# Interface changes in a minibinder against a cyclic nucleotide-binding protein

The starting design was a 63-residue minibinder with two helices joined by a loop. It had no reliable modelled position on its target, a cyclic nucleotide-binding domain-containing protein from Actinomycetota.

Target: MNEIVAALTGHPFFTGIEPALLERLASVTAVEEYPAGAWVARSGAPADTFYVVLSGRAGIEIAAADRDPLLVATVHAGEVIGWSWFVEPHEWHFDVLALDPLRMLAMDAAALRAVCRADHELGYQVAHRLARLLASRLVATRHQLVDVYGRGC

Starting design: DDFREFLRELRRELDEAYRLARRRDRRNRRGDGGPATILARLYFYQFRALYYLYRALFDDDDD

Modelled complex:
Amino acid sequence: MNEIVAALTGHPFFTGIEPALLERLASVTAVEEYPAGAWVARSGAPADTFYVVLSGRAGIEIAAADRDPLLVATVHAGEVIGWSWFVEPHEWHFDVLALDPLRMLAMDAAALRAVCRADHELGYQVAHRLARLLASRLVATRHQLVDVYGRGC
Amino acid sequence: DDFREFLRELRRELDEAYRLARRRDRRNRRGDGGPATILARLYFYQFRALYYLYRALFDDDDD
């Protein structure tokens, strides 16, 4: 518990959240490790977990029938993985691959939603930070589309 | 309100970028499975998620 609270306190996604709220988050959190090459999440599976990256890199991949998957984003230490645990339907819509040995905090989605419902300030701060993350990802996706257009890759 | 307008403007910009990139995929013989088409799926997915998060945060009937 102390190591989980310390990891949350030092993680950029949680900057400014009060210590008492971080303790509530820690109570639904475990440390998980994945070797390089492991699948953390698969598209279509239930989005049961919110991940907080502590070390290593994860790759976000999108596959289509009859073609190789596309690596569309790399997620680093200091970032998080997953927003579909908060927004219905609660399914992964991309694959998550460990590009390096990963160490992450894994928060149980159902428990996390319950804590956010019980504490509206925490729920607001988490949802607001997820919204800012998604806005940033949309801008990045637009830049990727422009790059593909300009280079024809 | 301002965030709502940001979302509308972002949607319009991303739709335009998608149309240009899809035409590039066709010109480069990438077909429907080119990088622009794949990125467009991610874009719509992210946009839909952001829209629903916005509704959860600010709950409003103006859609």

All structures and effects on binding described here came from computation, not experiment. Each variant was built on and compared with the best design so far, called the template. All changes were to the binder.

## The two binder helices

Once L14W+A21L+Q46V was introduced, the predicted interaction with the target was undermined. All three changes added hydrophobic character, two in helix 1 and one in helix 2. The binder still had no dependable placement, so contacts could not explain the result. The starting design remained the template.

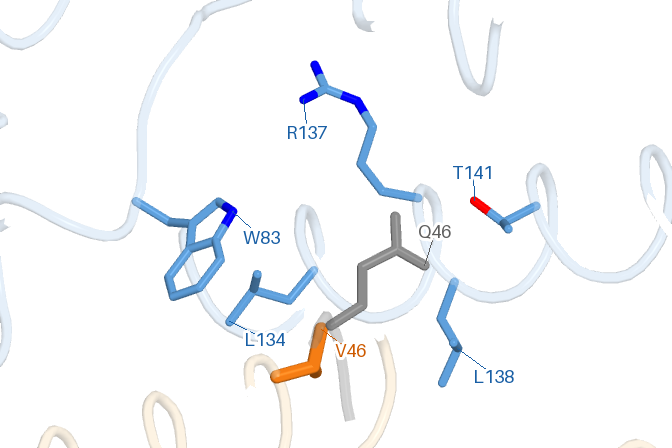
Q46V near target W83, L134, R137, L138 and T141, with the old side chain gray, the new one orange and target residues blue. Here and below, any dashes link polar atoms that lie close in one sampled model; a bond that most other predictions lack is treated as absent in the text.

Against the target, R24Y+Y43S+Y52Q made for a better predicted binder and became the template. The binder now took up a defined position. In helix 1, Y24 lay against target V148 and Y149 and hydrogen-bonded to the V148 backbone. In helix 2, S43 grazed target L138 and T141, while Q52 met target V87 and hydrogen-bonded to the E88 backbone. Both helices thus engaged the target, though no single change could be credited.

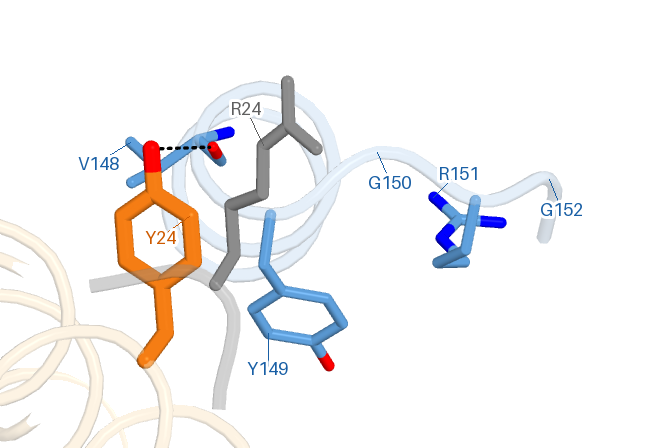
R24Y beside target V148, Y149 and G152.

With A56Y in place, the model suggested tighter binding, and the change was kept. Alanine, late in helix 2, had made no lasting contact. Tyrosine reached target F86, G123 and A127, and binder Q52 gained contact with target E88. The small glycine and alanine probably left room for a ring to settle beside the phenylalanine.

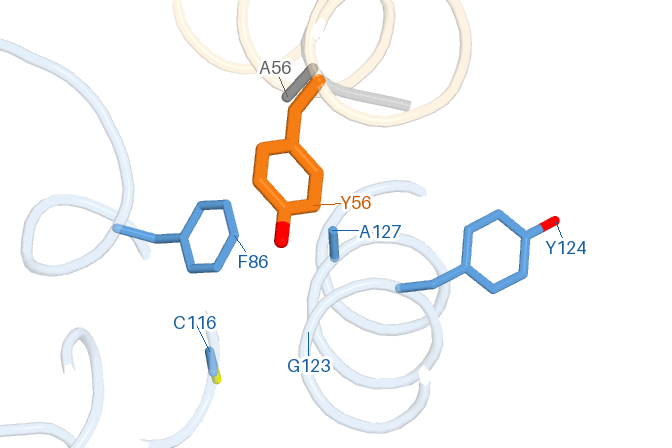
A56Y among target F86, G123 and A127.

## The binder loop and its flanking helices

Once R29K+P35Y+R48M was made, the predicted interaction stayed about the same, and the template was retained. Positions 29 and 48 had no stable target contact before or after. At the start of helix 2, P35 had touched target L70, whereas tyrosine also reached A64, R67 and the D68 backbone. Binder R30 gained target R67, but binder I38 lost target L70. The added contacts brought no net benefit.

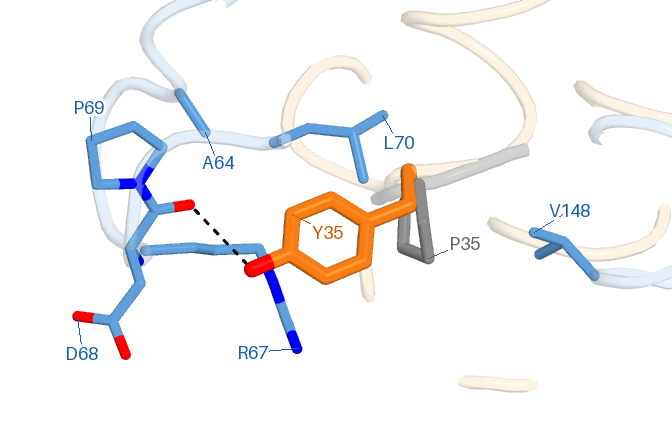
P35Y near target A64, R67, D68 and L70.

A17S+I38V made for a stronger predicted binder and was carried forward. A17 had only brushed target L145 and Y149, while S17 hydrogen-bonded to Y149 through its own backbone. I38 had contacted target I62, A64 and L70, and valine kept only I62. Binder G33 gained a backbone-to-backbone hydrogen bond with target A65, and binder L39 exchanged target T141 for I62. The smaller residue at 38 may have let the loops approach each other.

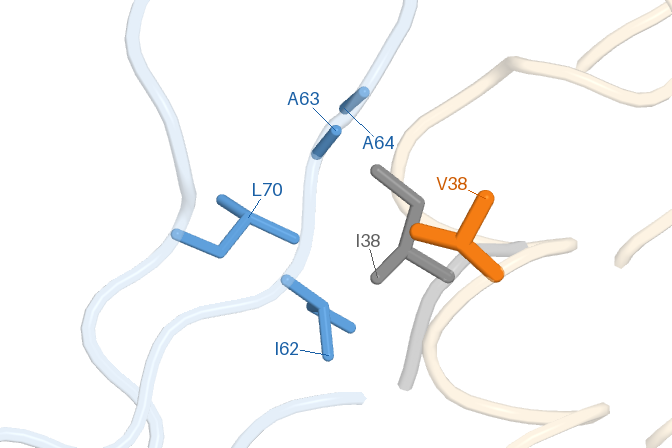
I38V facing target I62, A63, A64 and L70.

## The target helix from A131 to R142

With F47M+L50I in place, the binder was expected to bind less well, and the pair was dropped. In helix 2, F47 had lightly touched target L138, a contact that methionine did not sustain. L50 had spanned target A131, L134 and A135, but isoleucine met only L134. Branching close to the backbone may have suited this shallow nonpolar patch poorly.

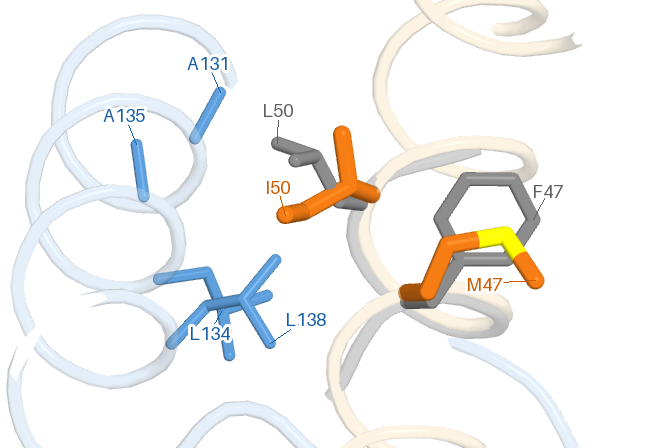
L50I and F47M opposite target A131, L134, A135 and L138.

Once L10I+Y45D was made, the modelled interaction was strengthened, giving a new template. In helix 1, isoleucine kept the leucine's contact with target L138 but lost R142. In helix 2, Y45 had rested against target H93, and aspartate added a hydrogen bond to that contact. A carboxylate is a good partner for histidine and could explain the gain, although it was not tested alone.

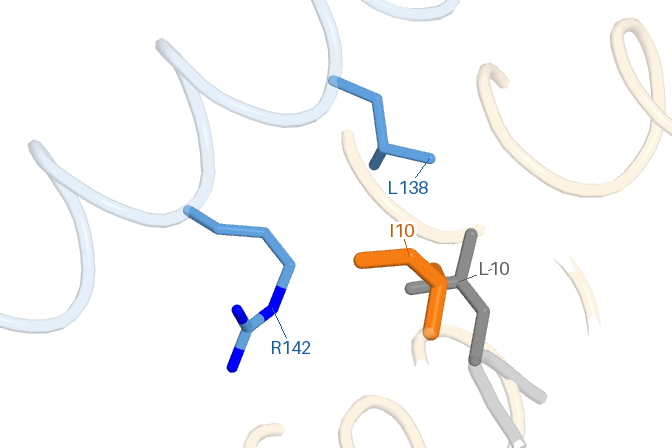
L10I beside target L138 and R142.

## The target's C-terminal end

Y24Q made for a weaker predicted binder and was not kept. Tyrosine had covered target V148, Y149 and G152, while glutamine touched only Y149. This largely nonpolar surface appeared to favor a broad ring over a flexible amide.

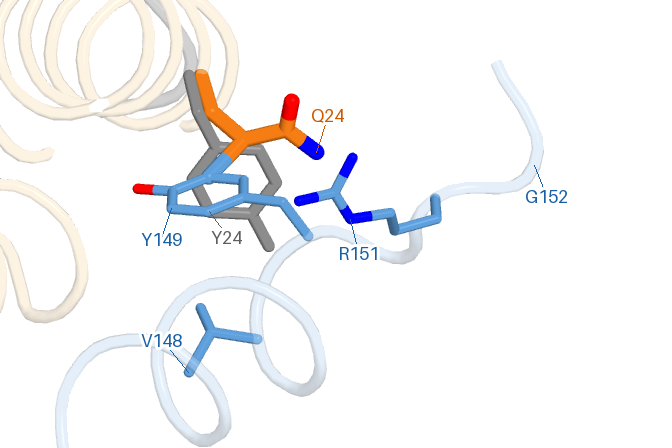
Y24Q near target V148, Y149 and G152.

With Y24K+L50I in place, computed binding was far weaker, and the template stood. Lysine kept target V148 and Y149 and hydrogen-bonded to the Y149 backbone, but lost G152. I50 held target L134 and gained L138 while giving up A131 and A135. Binder L39 gained target V148, and binder Q46 lost target W83. Either change may have contributed, as both positions had featured in earlier setbacks.

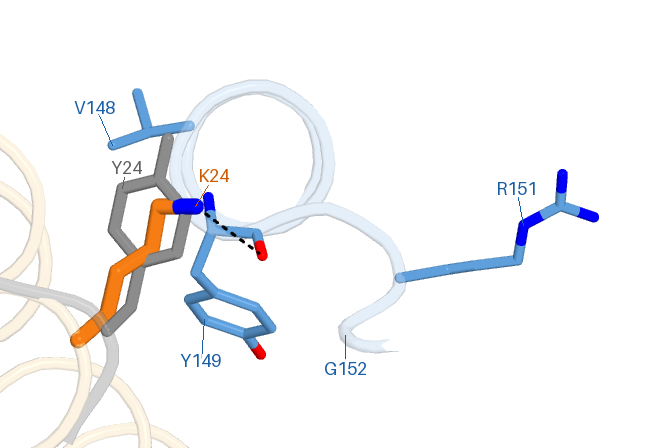
Y24K against target V148, Y149 and G152.

## The middle of the interface and its margins

Once L39V was made, the predicted interaction was weakened, so leucine stayed. From helix 2, it had bridged target I62 and L70 in the strands and Q144 and L145 in a helix. Valine kept only I62 and L145. Binder V38 gained target A64, but binder L42 lost target V72 and T141. Valine was probably too short to fill this junction.

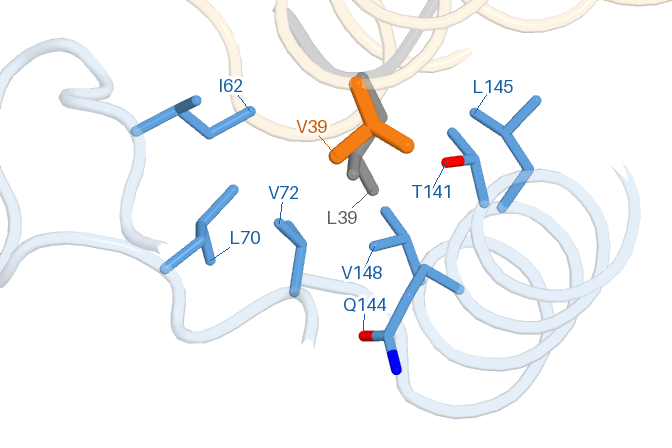
L39V among target I62, L70, Q144 and L145.

F47N made for a much poorer predicted binder and was discarded. Both residues made only glancing contact with target L138, so the contacts did not explain the loss. Phenylalanine may have supported the binder's own fold, and asparagine is generally a poor helix former.

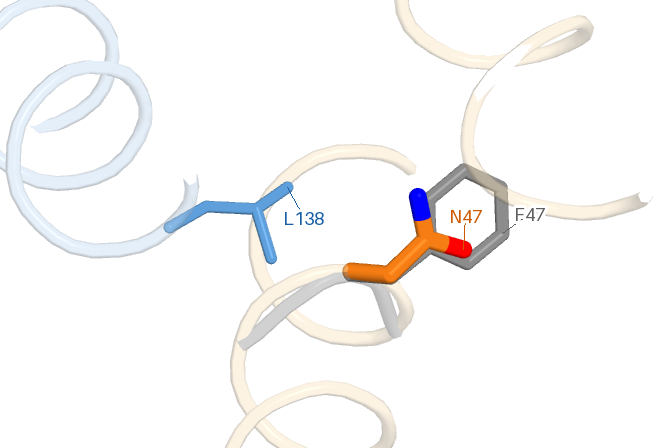
F47N next to target L138.

With F6L+P35F in place, expected binding fell sharply, and neither change was kept. In helix 1, F6 had lain against target A135 and V139, whereas leucine only skimmed A135. F35 kept the proline's contacts with target R67 and L70 and added V148. Binder L42 lost target T141, and binder D45 lost its hydrogen bond to target H93. Since another aromatic at 35 had been tolerated in a neutral variant, F6L was the likelier cause.

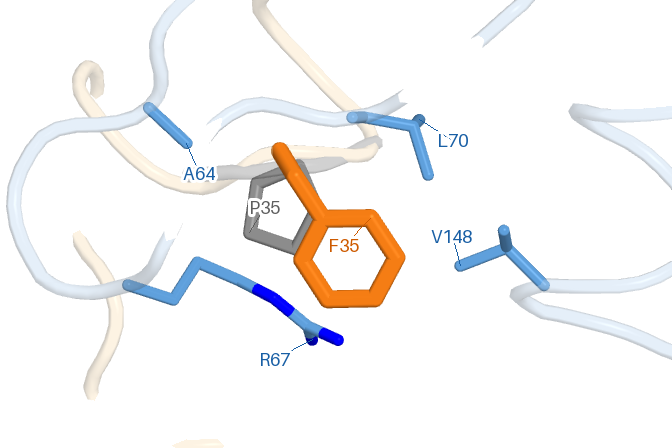
P35F near target R67, L70 and V148.

Once I10E+L50V was made, the computed interaction was undermined, and the template was unchanged. Glutamate kept the isoleucine's contact with target L138 and formed a salt bridge with R142. V50 retained target L134 but lost A131 and A135, as isoleucine had. The salt bridge may not have offset that lost packing or the cost of a charge beside target L138.

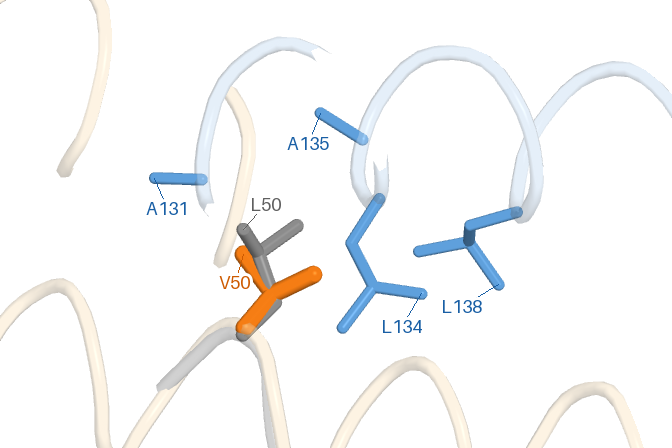
L50V opposite target A131, L134 and A135.

Against the target, Q46R made for a far worse predicted binder and was rejected. In mid-helix 2, glutamine had contacted target W83, L134 and L138 and hydrogen-bonded to T141. Arginine kept all of these but brought its positive charge close to target R137. Binder L42 also lost target T141. Repulsion probably outweighed the gains: backbone hydrogen bonds from binder S17 and A21 to target Y149, and contact between binder L39 and target V72.

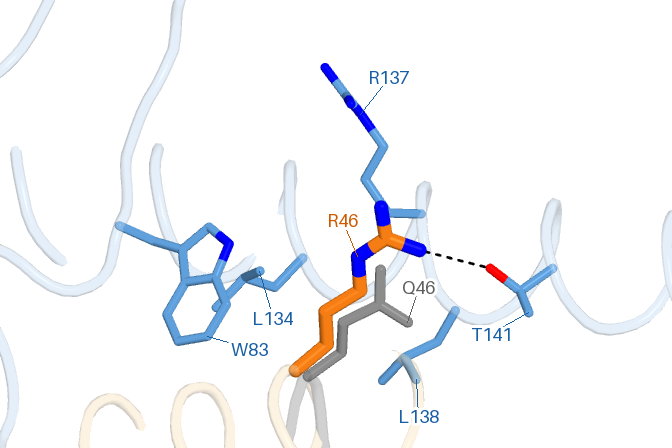
Q46R among target W83, L134, R137, L138 and T141.

## Around target R142 and L145

With S17I+D62N in place, modelled binding was much weaker, and the pair was set aside. S17 had lightly touched target L145 and Y149, while isoleucine packed against L145 alone. Position 62, in the binder's tail, made no persistent contact in either form. Binder L42 again lost target T141, suggesting that the bulkier residue at 17 may have nudged the binder out of position.

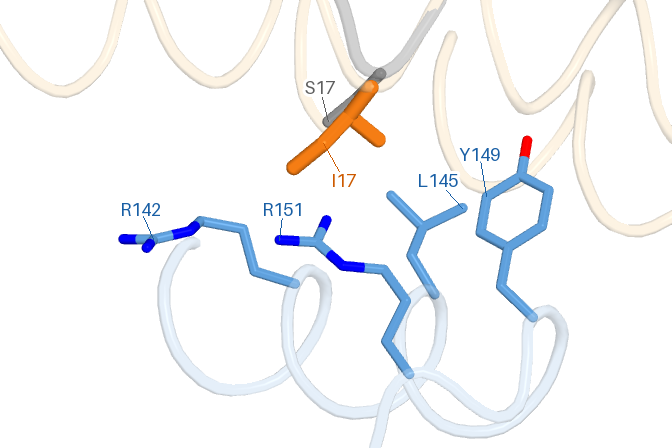
S17I near target R142, L145 and Y149.

Once E13L+V38A was made, the predicted interaction was strengthened, and this variant became the template. In helix 1, leucine gave up the glutamate's salt bridge with target R142 but still lay against that residue. V38 had packed against target I62, whereas alanine just grazed I62 and A63. Binder S17 gained packing with target L145 and Y149 and a hydrogen bond to Y149. The binder may have seated more closely, though neither change was isolated.

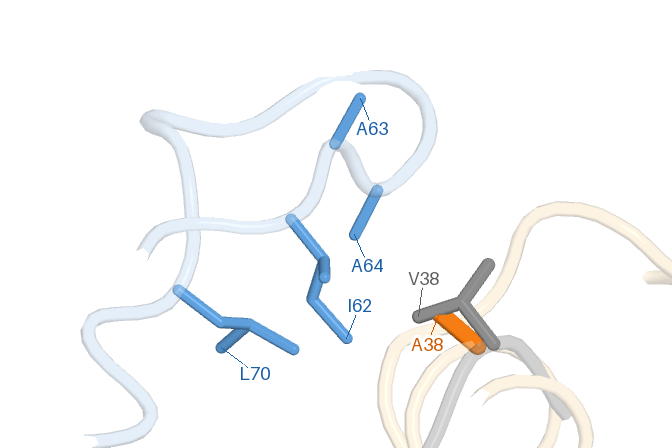
V38A facing target I62 and A63.

S43E made for a poorer predicted binder and was not adopted. Serine had scarcely met target L138 and T141, while glutamate pressed against both and R142 without forming a salt bridge. Binder F6 moved from target A135 and V139 to H128, A131 and R132, and binder F3 lost target A131. The larger side chain seemed to displace helix 1.

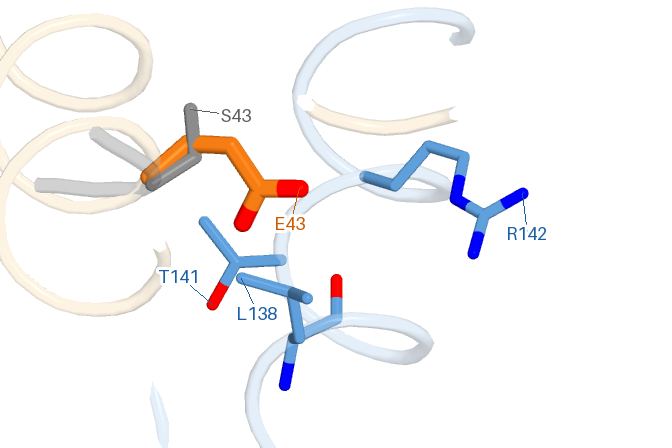
S43E beside target L138, T141 and R142.

## The complex as a whole

The best design was the template containing E13L+V38A. Its interface was modelled with confidence, and its predicted binding was far better than that of the start. Relative to the start, it carried L10I+E13L+A17S+R24Y+I38A+Y43S+Y45D+Y52Q+A56Y.

Final design: DDFREFLREIRRLLDESYRLARRYDRRNRRGDGGPATALARLSFDQFRALYQLYRYLFDDDDD

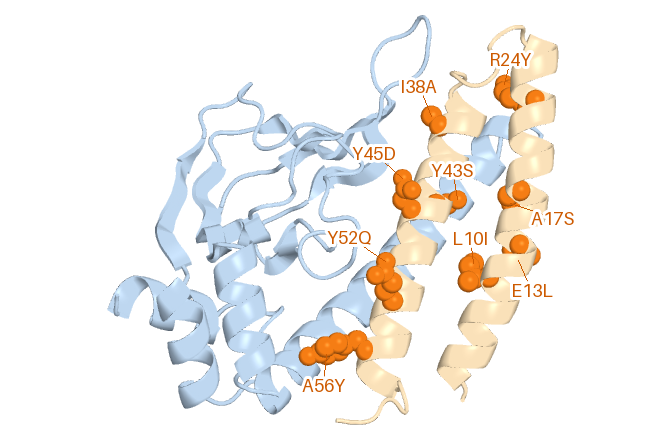
The final complex, with the target pale blue, the binder pale orange and side chains that differ from the start as orange spheres.

The predictions favored a long, mostly nonpolar binder face. Single changes supported tyrosine at binder 24 over target V148 and Y149, tyrosine at 56 beside target F86, leucine at 39 between target I62 and L145, and phenylalanine at 47. Combined changes pointed to phenylalanine at 6 and leucine at 50, flanking target A135. Binder L42, L53 and L57 extended this face but were never varied.

Polar residues were favored where they had specific partners: neutral Q46 at target T141 and, less certainly, D45 at target H93 and Q52 at the target E88 backbone. Small side chains appeared to suit binder positions 17, 38 and 43. The predictions argued against positive charge near target R137, isoleucine or valine at binder 50, and glutamate at binder 43. Extra contacts, even salt bridges to target R142, were not enough when packing elsewhere was lost.